Residue-by-residue notes on a 64-residue minibinder for a bacterial STAS/SEC14 domain protein

The target is a STAS/SEC14 domain-containing protein from Bacteria.

Target sequence: MIEMINIGLPDAIAYRIEGKITEKEMKTVLAIFRKKIKKNEKLIIYQEVVSIGGVEFNAMIEKWKFFLAFGLSHFSRIAVVTHKKWIHKLVDLEGKLFKSIEMRGFSKEEKDQAIEFLS

Starting binder: EEEEDTEEGRRRRILRLAKVFLELPNGEGAEEFSPSEIRRYAREMAEAVGDEEALLRVADEVLD

Predicted structure:
């Protein structure tokens, strides 16, 4: 499940992930990204991960299709807040693949630091 | 040996990286992916990244 949340930064797209991520949910989030890109705005993303109970294969494909269609230049900063160590590793690996994007992982106790990073 | 700097060896490393990315988020939810799904994911990932050297560098870090 992906649920949009408010972190007090109006220019940021913020959401929480808990449980399974479906293709429909991924497409919904990517549509929000597209609206910002169409307005020639940078993507500033706050992602709070409580758990991931699986990701549908087509949801993962839609993510890569989005990157292929729009490129990575629209992404500015991505903060990932989670207690899951394997998600911190994933953020590190993706950051190494996409060096033009500033990706950082934060613990759940570091939410204020994550918001500051995006400011 | 398939780990040499050949086209086949490079593709195999990227496939293993793709498998890691597929399995990491699904470790708590446990989904099995067919070989064709893994190959499709690897292709989509490689096309979107557009940088084979970056993919291989990250694959080497993950695969040790």

Everything below, structures and binding outcomes alike, was computed from predicted complexes and the scores of their interfaces; nothing was measured.

Round 1 was E47I, in the binder's second helix. The starting design had no pose reliable enough to read, so what E47 touched is unknown. Predicted affinity stayed about level, and E47 was kept. The isoleucine version had no readable pose either, so the contacts can't say why trading a charged side chain for a greasy one mattered so little.

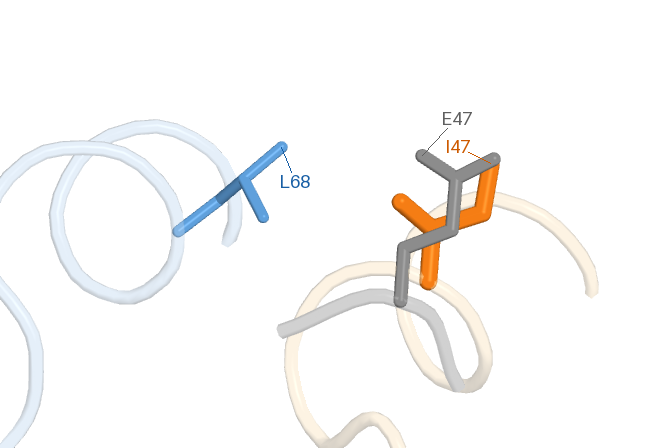
Close-up of E47I, with the old side chain in gray, the new one in orange and target residue L68 in blue. Dashes in these pictures mark polar contacts in a single prediction; the discussion ignores those that don't recur across predictions.

Round 2 combined two replacements, P25F at the end of helix 1 and E47P in helix 2. Neither old residue had contacts that could be trusted. Predicted affinity fell, and both changes were dropped. The new model was no clearer. Proline fits poorly inside a helix, so E47P may have hurt, but the pair was never split and P25F may share the blame.

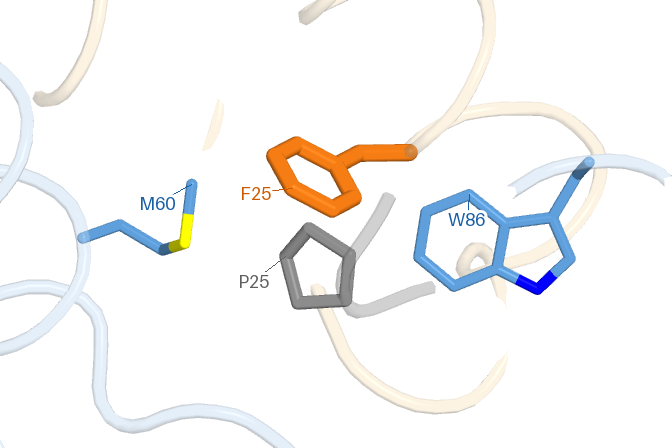
Close-up of P25F, with the old binder laid onto the new pose and target residues M60 and W86 drawn.

In round 3 the replacement was L55N, in helix 3. The contacts of L55 were still unknown at this stage. The change lowered predicted affinity, so L55 stayed. No dependable contacts came with N55. A polar amide is a poor stand-in for leucine wherever a greasy side chain is needed, which is a plausible reason but not one the model could confirm.

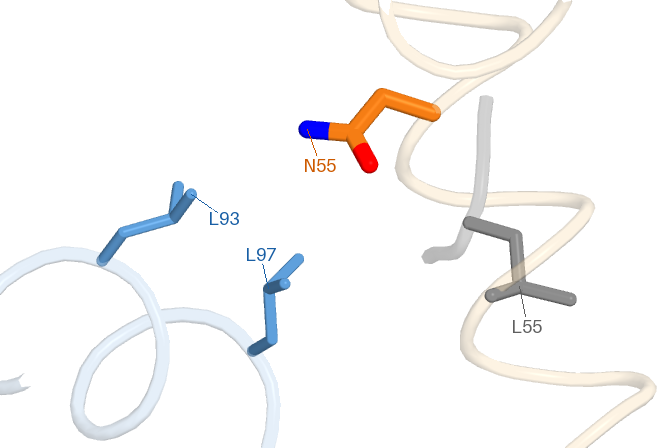
Close-up of L55N, with target residues L93 and L97 drawn.

Round 4 tried M45A, in the middle of helix 2, again with no reliable view of what the methionine was doing. Predicted affinity fell here too, and M45 was retained. The alanine version gave no trustworthy contacts. Alanine keeps the nonpolar character but gives up most of the bulk, so lost size is the likeliest explanation.

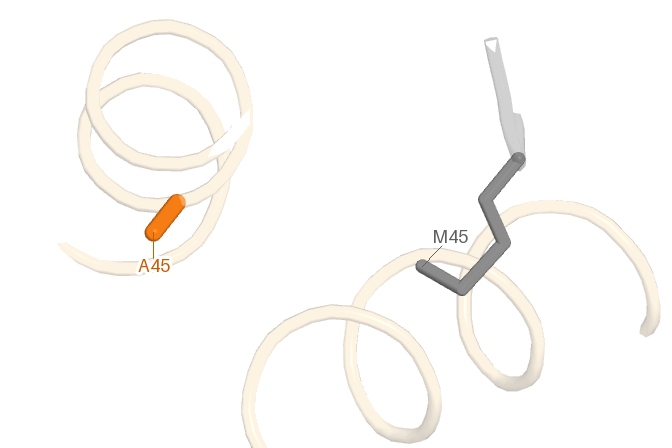
Close-up of M45A, with the old binder laid onto the new pose and no target residue close enough to be drawn.

Round 5 moved to the loop between helices 1 and 2 with E28W. The old glutamate's partners could not be read. The outcome was a drop in predicted affinity, and E28 remained. W28 had no dependable contacts to examine. The replacement removed a negative charge and added a large aromatic ring, and either could be the problem.

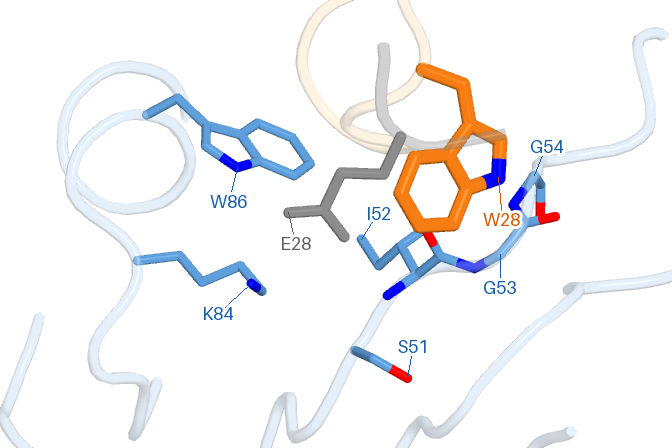
Close-up of E28W, with target residues S51, I52, G53, G54, K84 and W86 drawn.

Round 6 stayed in that loop and paired E28L with E31D. Nothing reliable was known about the contacts of E28 or E31. Down went predicted affinity again, and neither change was carried forward. The new pose was equally uncertain. E31D keeps its charge while E28L loses one, so the loss of the acid at 28 is the more natural suspect, though the two were not tested apart.

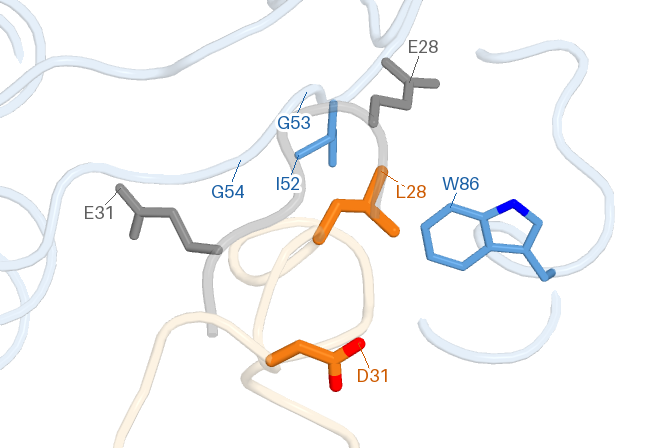
Close-up of E28L and E31D, with the old binder laid onto the new pose and target residues I52, G53, G54 and W86 drawn.

Round 7 was E28D, one acid for another in the same loop, still without a readable starting pose. Predicted affinity rose, and D28 became part of the best design so far. The model could now be read with some confidence, yet D28 itself held no steady contact with the target. The gain is therefore not explained by anything D28 touched, although it does fit the idea that this position favors a negative charge.

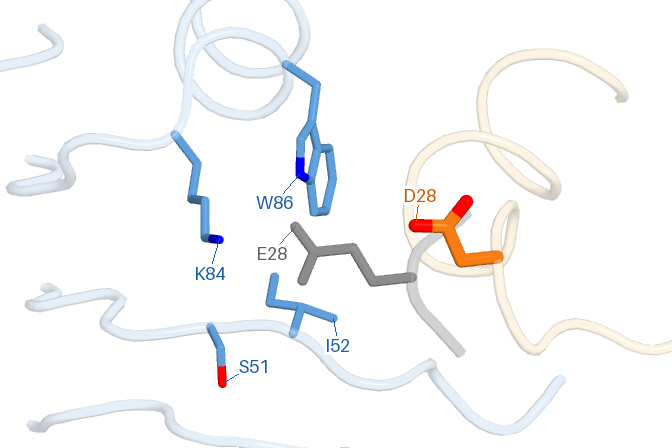
Close-up of E28D, with target residues S51, I52, K84 and W86 drawn.

Round 8 was A54F, near the start of helix 3. In the best design so far, A54 was only at the fringe of the interface, making slight contact with the target's L97. Predicted affinity fell by a large margin, and A54 was kept. The confident pose was gone, so there were no new contacts to inspect. Phenylalanine is far bigger than alanine, and the likely trouble is that there was no room for it.

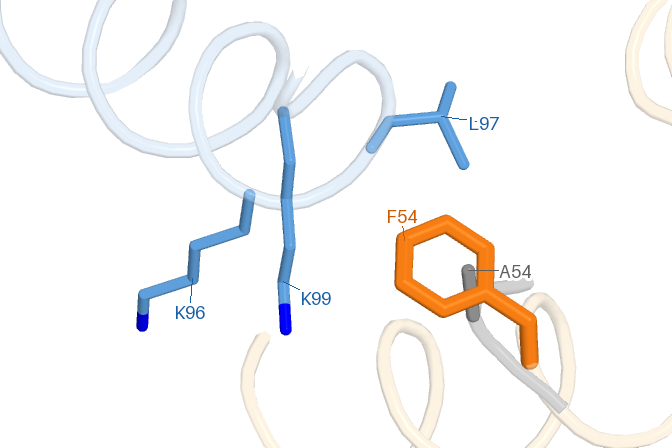
Close-up of A54F, with target residues K96, L97 and K99 drawn.

Round 9 joined M45E in helix 2 to L55F in helix 3. With a readable pose, M45 could be seen lying against the target's W64, while L55 made light contact with L97. The result was a steep fall in predicted affinity, and both original residues stayed. The variant had no reliable pose. Putting a charge where a greasy side chain met an aromatic ring is a likely cause, but L55F came along with it and can't be cleared.

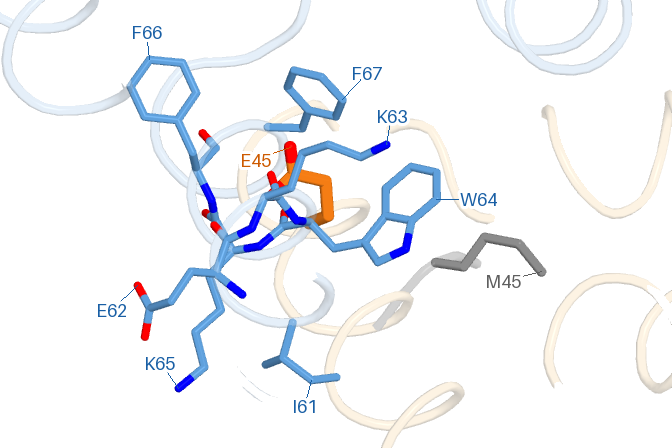
Close-up of M45E, with the variant laid onto the earlier design's pose and target residues I61, E62, K63, W64, K65, F66 and F67 drawn.

Round 10 enlarged two nonpolar side chains at once, L17W in helix 1 and V62F in helix 3. L17 just reached the target's L97, and V62 was packed against L93. Predicted affinity dropped sharply, and neither replacement was kept. Once more the confident pose disappeared. Both new residues are still greasy, so excess size is the better guess, without any way to tell which one did the damage.

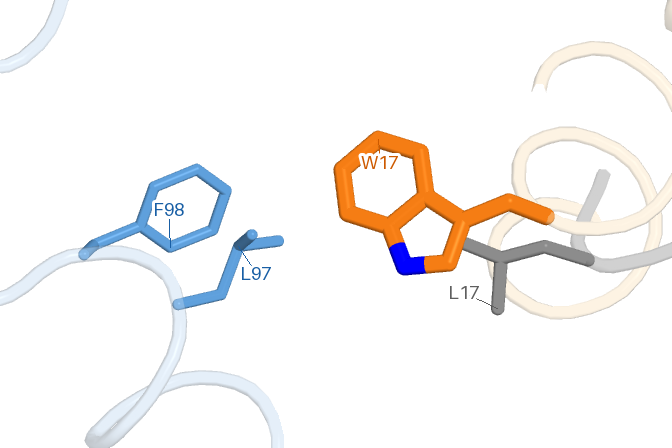
Close-up of L17W, with target residues L97 and F98 drawn.

Round 11 was E44I in helix 2. E44 rested against I61 and W64 of the target. Predicted affinity hardly moved, and E44 was kept. I44 sat against the same two residues, while the binder's R40 lost its contact with the target's F57. Isoleucine suits nonpolar neighbors, so the kept contacts and the lost one may roughly have cancelled.

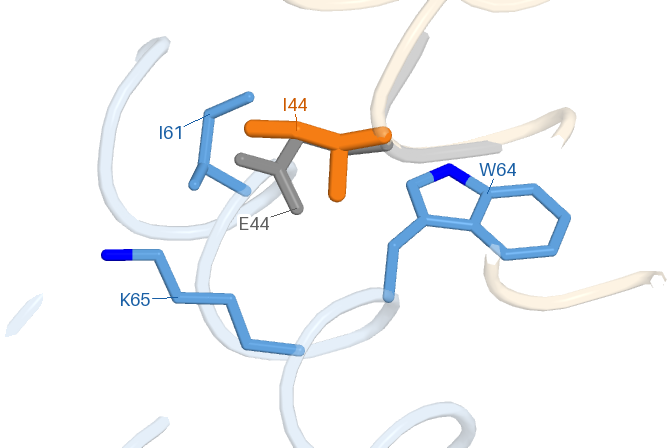
Close-up of E44I, with target residues I61, W64 and K65 drawn.

Round 12 returned to the end of helix 1 with P25E. The proline had been packed against V55 and W86 of the target. This time predicted affinity rose, and E25 was carried forward. E25 formed a salt bridge with the target's K63. Nearby, two backbone-to-backbone hydrogen bonds appeared, from N26 to G54 and from D28 to I52. Opposite charges meeting at K63 probably helped, with the new backbone bonds as a possible second contribution.

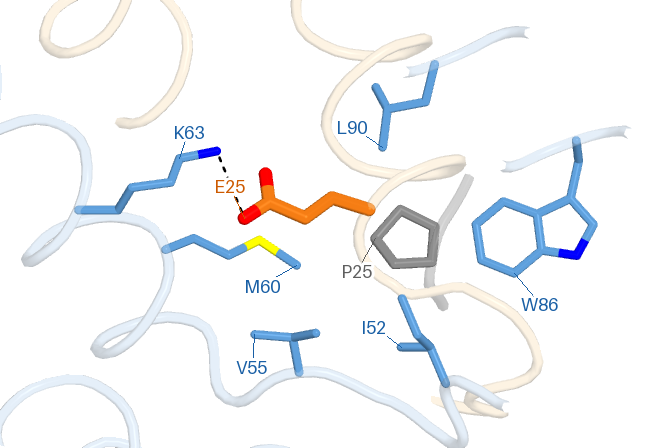
Close-up of P25E, with target residues I52, V55, M60, K63, W86 and L90 drawn.

Round 13 changed two helix 2 residues together, E37Q and R40I. E37 touched the target's F57. R40 touched F57 and I61, but its positive charge also sat close to that of K65. Predicted affinity went up, and both replacements joined the best design so far. Q37 and I40 each kept contact with F57, and the binder's Y41 now reached I61. Removing a positive charge from beside K65 is a reasonable explanation, but E37Q was never tested without R40I, so the credit can't be divided.

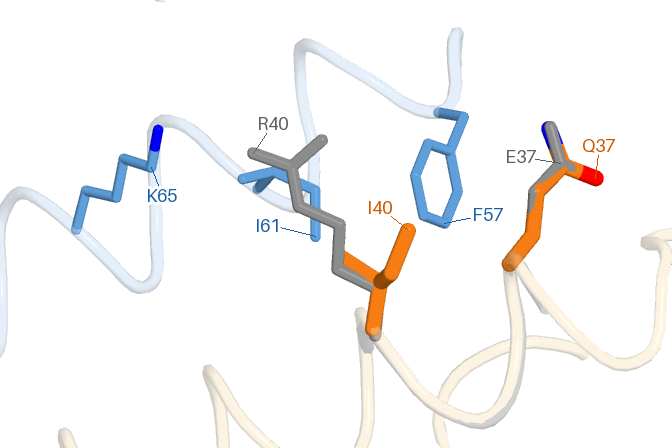
Close-up of R40I and E37Q, with target residues F57, I61 and K65 drawn.

Round 14 was E44R. By now E44 was in contact with I61, W64 and K65 of the target. Predicted affinity fell heavily, and E44 stayed. No dependable pose survived. Since the uncharged isoleucine had been tolerated here, the likely fault is arginine's positive charge, placed near the positive K65.

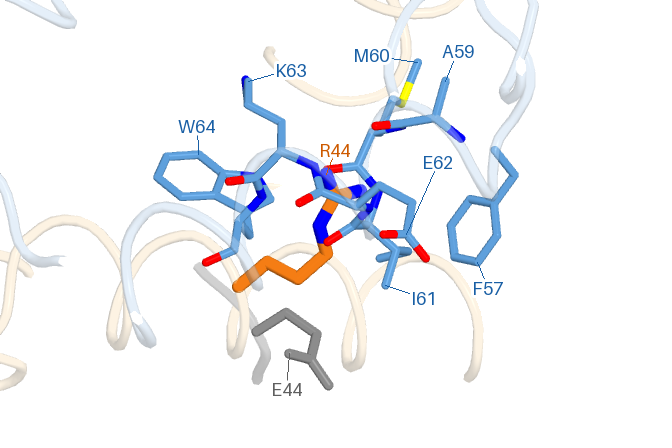
Close-up of E44R, with the variant laid onto the earlier design's pose and target residues F57, A59, M60, I61, E62, K63 and W64 drawn.

Round 15 paired D28E in the loop, which restored the original residue there, with P35E at the start of helix 2. D28 held a backbone-to-backbone hydrogen bond with I52, and P35 had no steady contact with the target. The pair brought a rise in predicted affinity, and both were carried forward. E28 kept the bond to I52 and added a salt bridge with the target's K84, while E35 still touched nothing steadily. Glutamate's longer side chain may be what let it pair with K84, though P35E could have contributed in ways the contacts don't show.

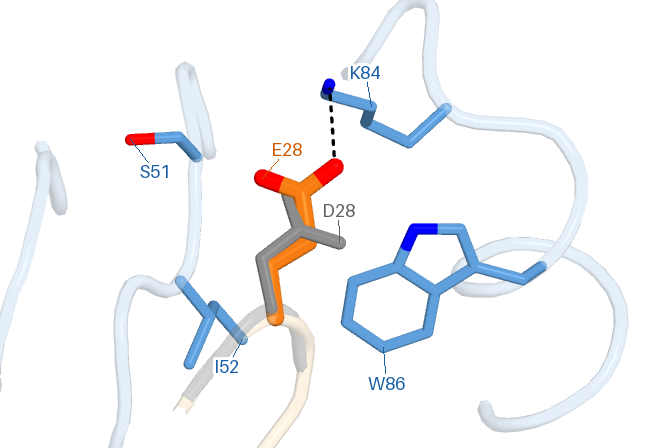
Close-up of D28E, with target residues S51, I52, K84 and W86 drawn.

Round 16 gave A54F a second try, now in the improved design. A54 still made only marginal contact with L97. Predicted affinity fell, though less severely than before, and A54 remained. F54 did pack against L97, but contacts elsewhere were lost: F21 with L90, E25 with M60 and E47 with L68. E25 also ended up near the target's like-charged E94. The bulky ring probably gained its own contact at the expense of the rest.

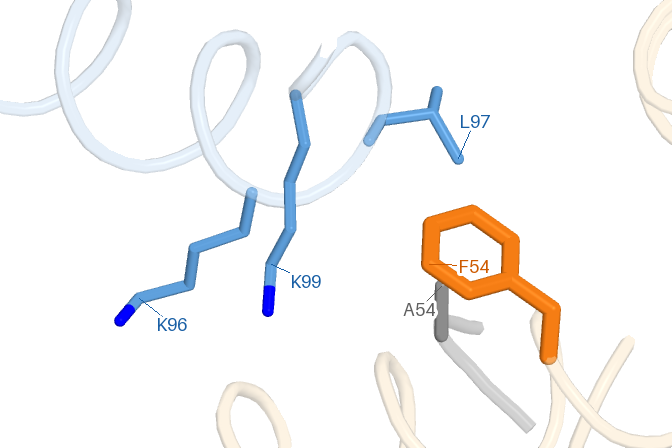
Close-up of A54F in the later design, with target residues K96, L97 and K99 drawn.

Round 17 trimmed two side chains, F21L in helix 1 and E44A in helix 2. F21 was packed against L90, L93, E94 and L97, and E44 against I61, W64 and K65. Predicted affinity fell, and both were rejected. L21 kept only L93, and A44 only W64. L17 picked up L97 and E25 picked up L90, but E25 and N26 lost M60, and E25 again came close to E94. Smaller side chains covering less of the target is the simplest reading, with the blame shared between the two.

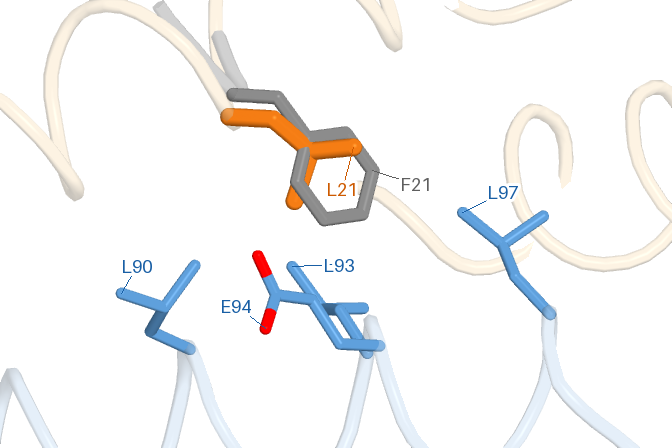
Close-up of F21L, with target residues L90, L93, E94 and L97 drawn.

That was the last round, and the best design overall is the one from round 15. It differs from the start by P25E, P35E, E37Q and R40I, and its predicted affinity is far higher.

Final binder: EEEEDTEEGRRRRILRLAKVFLELENGEGAEEFSESQIRIYAREMAEAVGDEEALLRVADEVLD

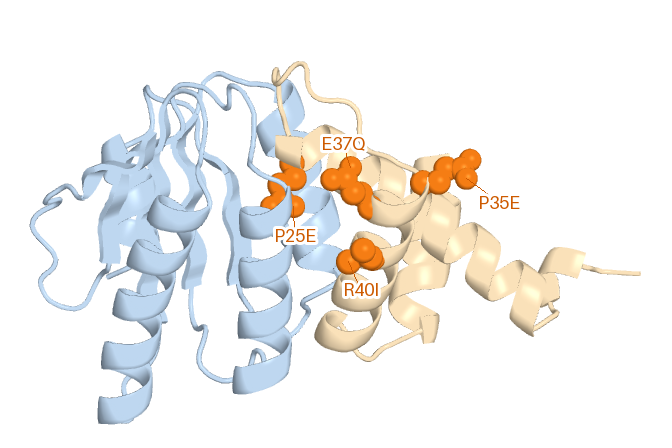
The whole final complex, with the target in pale blue, the binder in pale orange and the side chains that differ from the start as orange spheres.

What the predictions favor for this target is a greasy core with acids placed at its lysines. From the binder's helices 1 and 3, F21, L24, L55, V58 and V62 cover the target's L90, L93 and L97, so these positions want nonpolar side chains that fit. L55N did worse, and F21L did too, alongside E44A. In helix 2, I40, Y41, M45 and A48 cover F57, M60, W64, F67 and L68. M45 needs both its bulk and its lack of charge, though the evidence on charge comes from a paired round.

Acids suit E25 facing K63, E28 facing K84 and E61 facing K96, although E61 was never varied. At 28 both acids had their turn as the better choice, so the preference between them seems to depend on the rest of the design. N26 adds a backbone bond to G54 and a side-chain bond to the backbone of V55, and it too was left untested.

The things to avoid are a positive charge at 44, near K65, and a large ring at 54, which failed twice. Extra bulk at 17 or 62 is also doubtful, though those two were only enlarged together.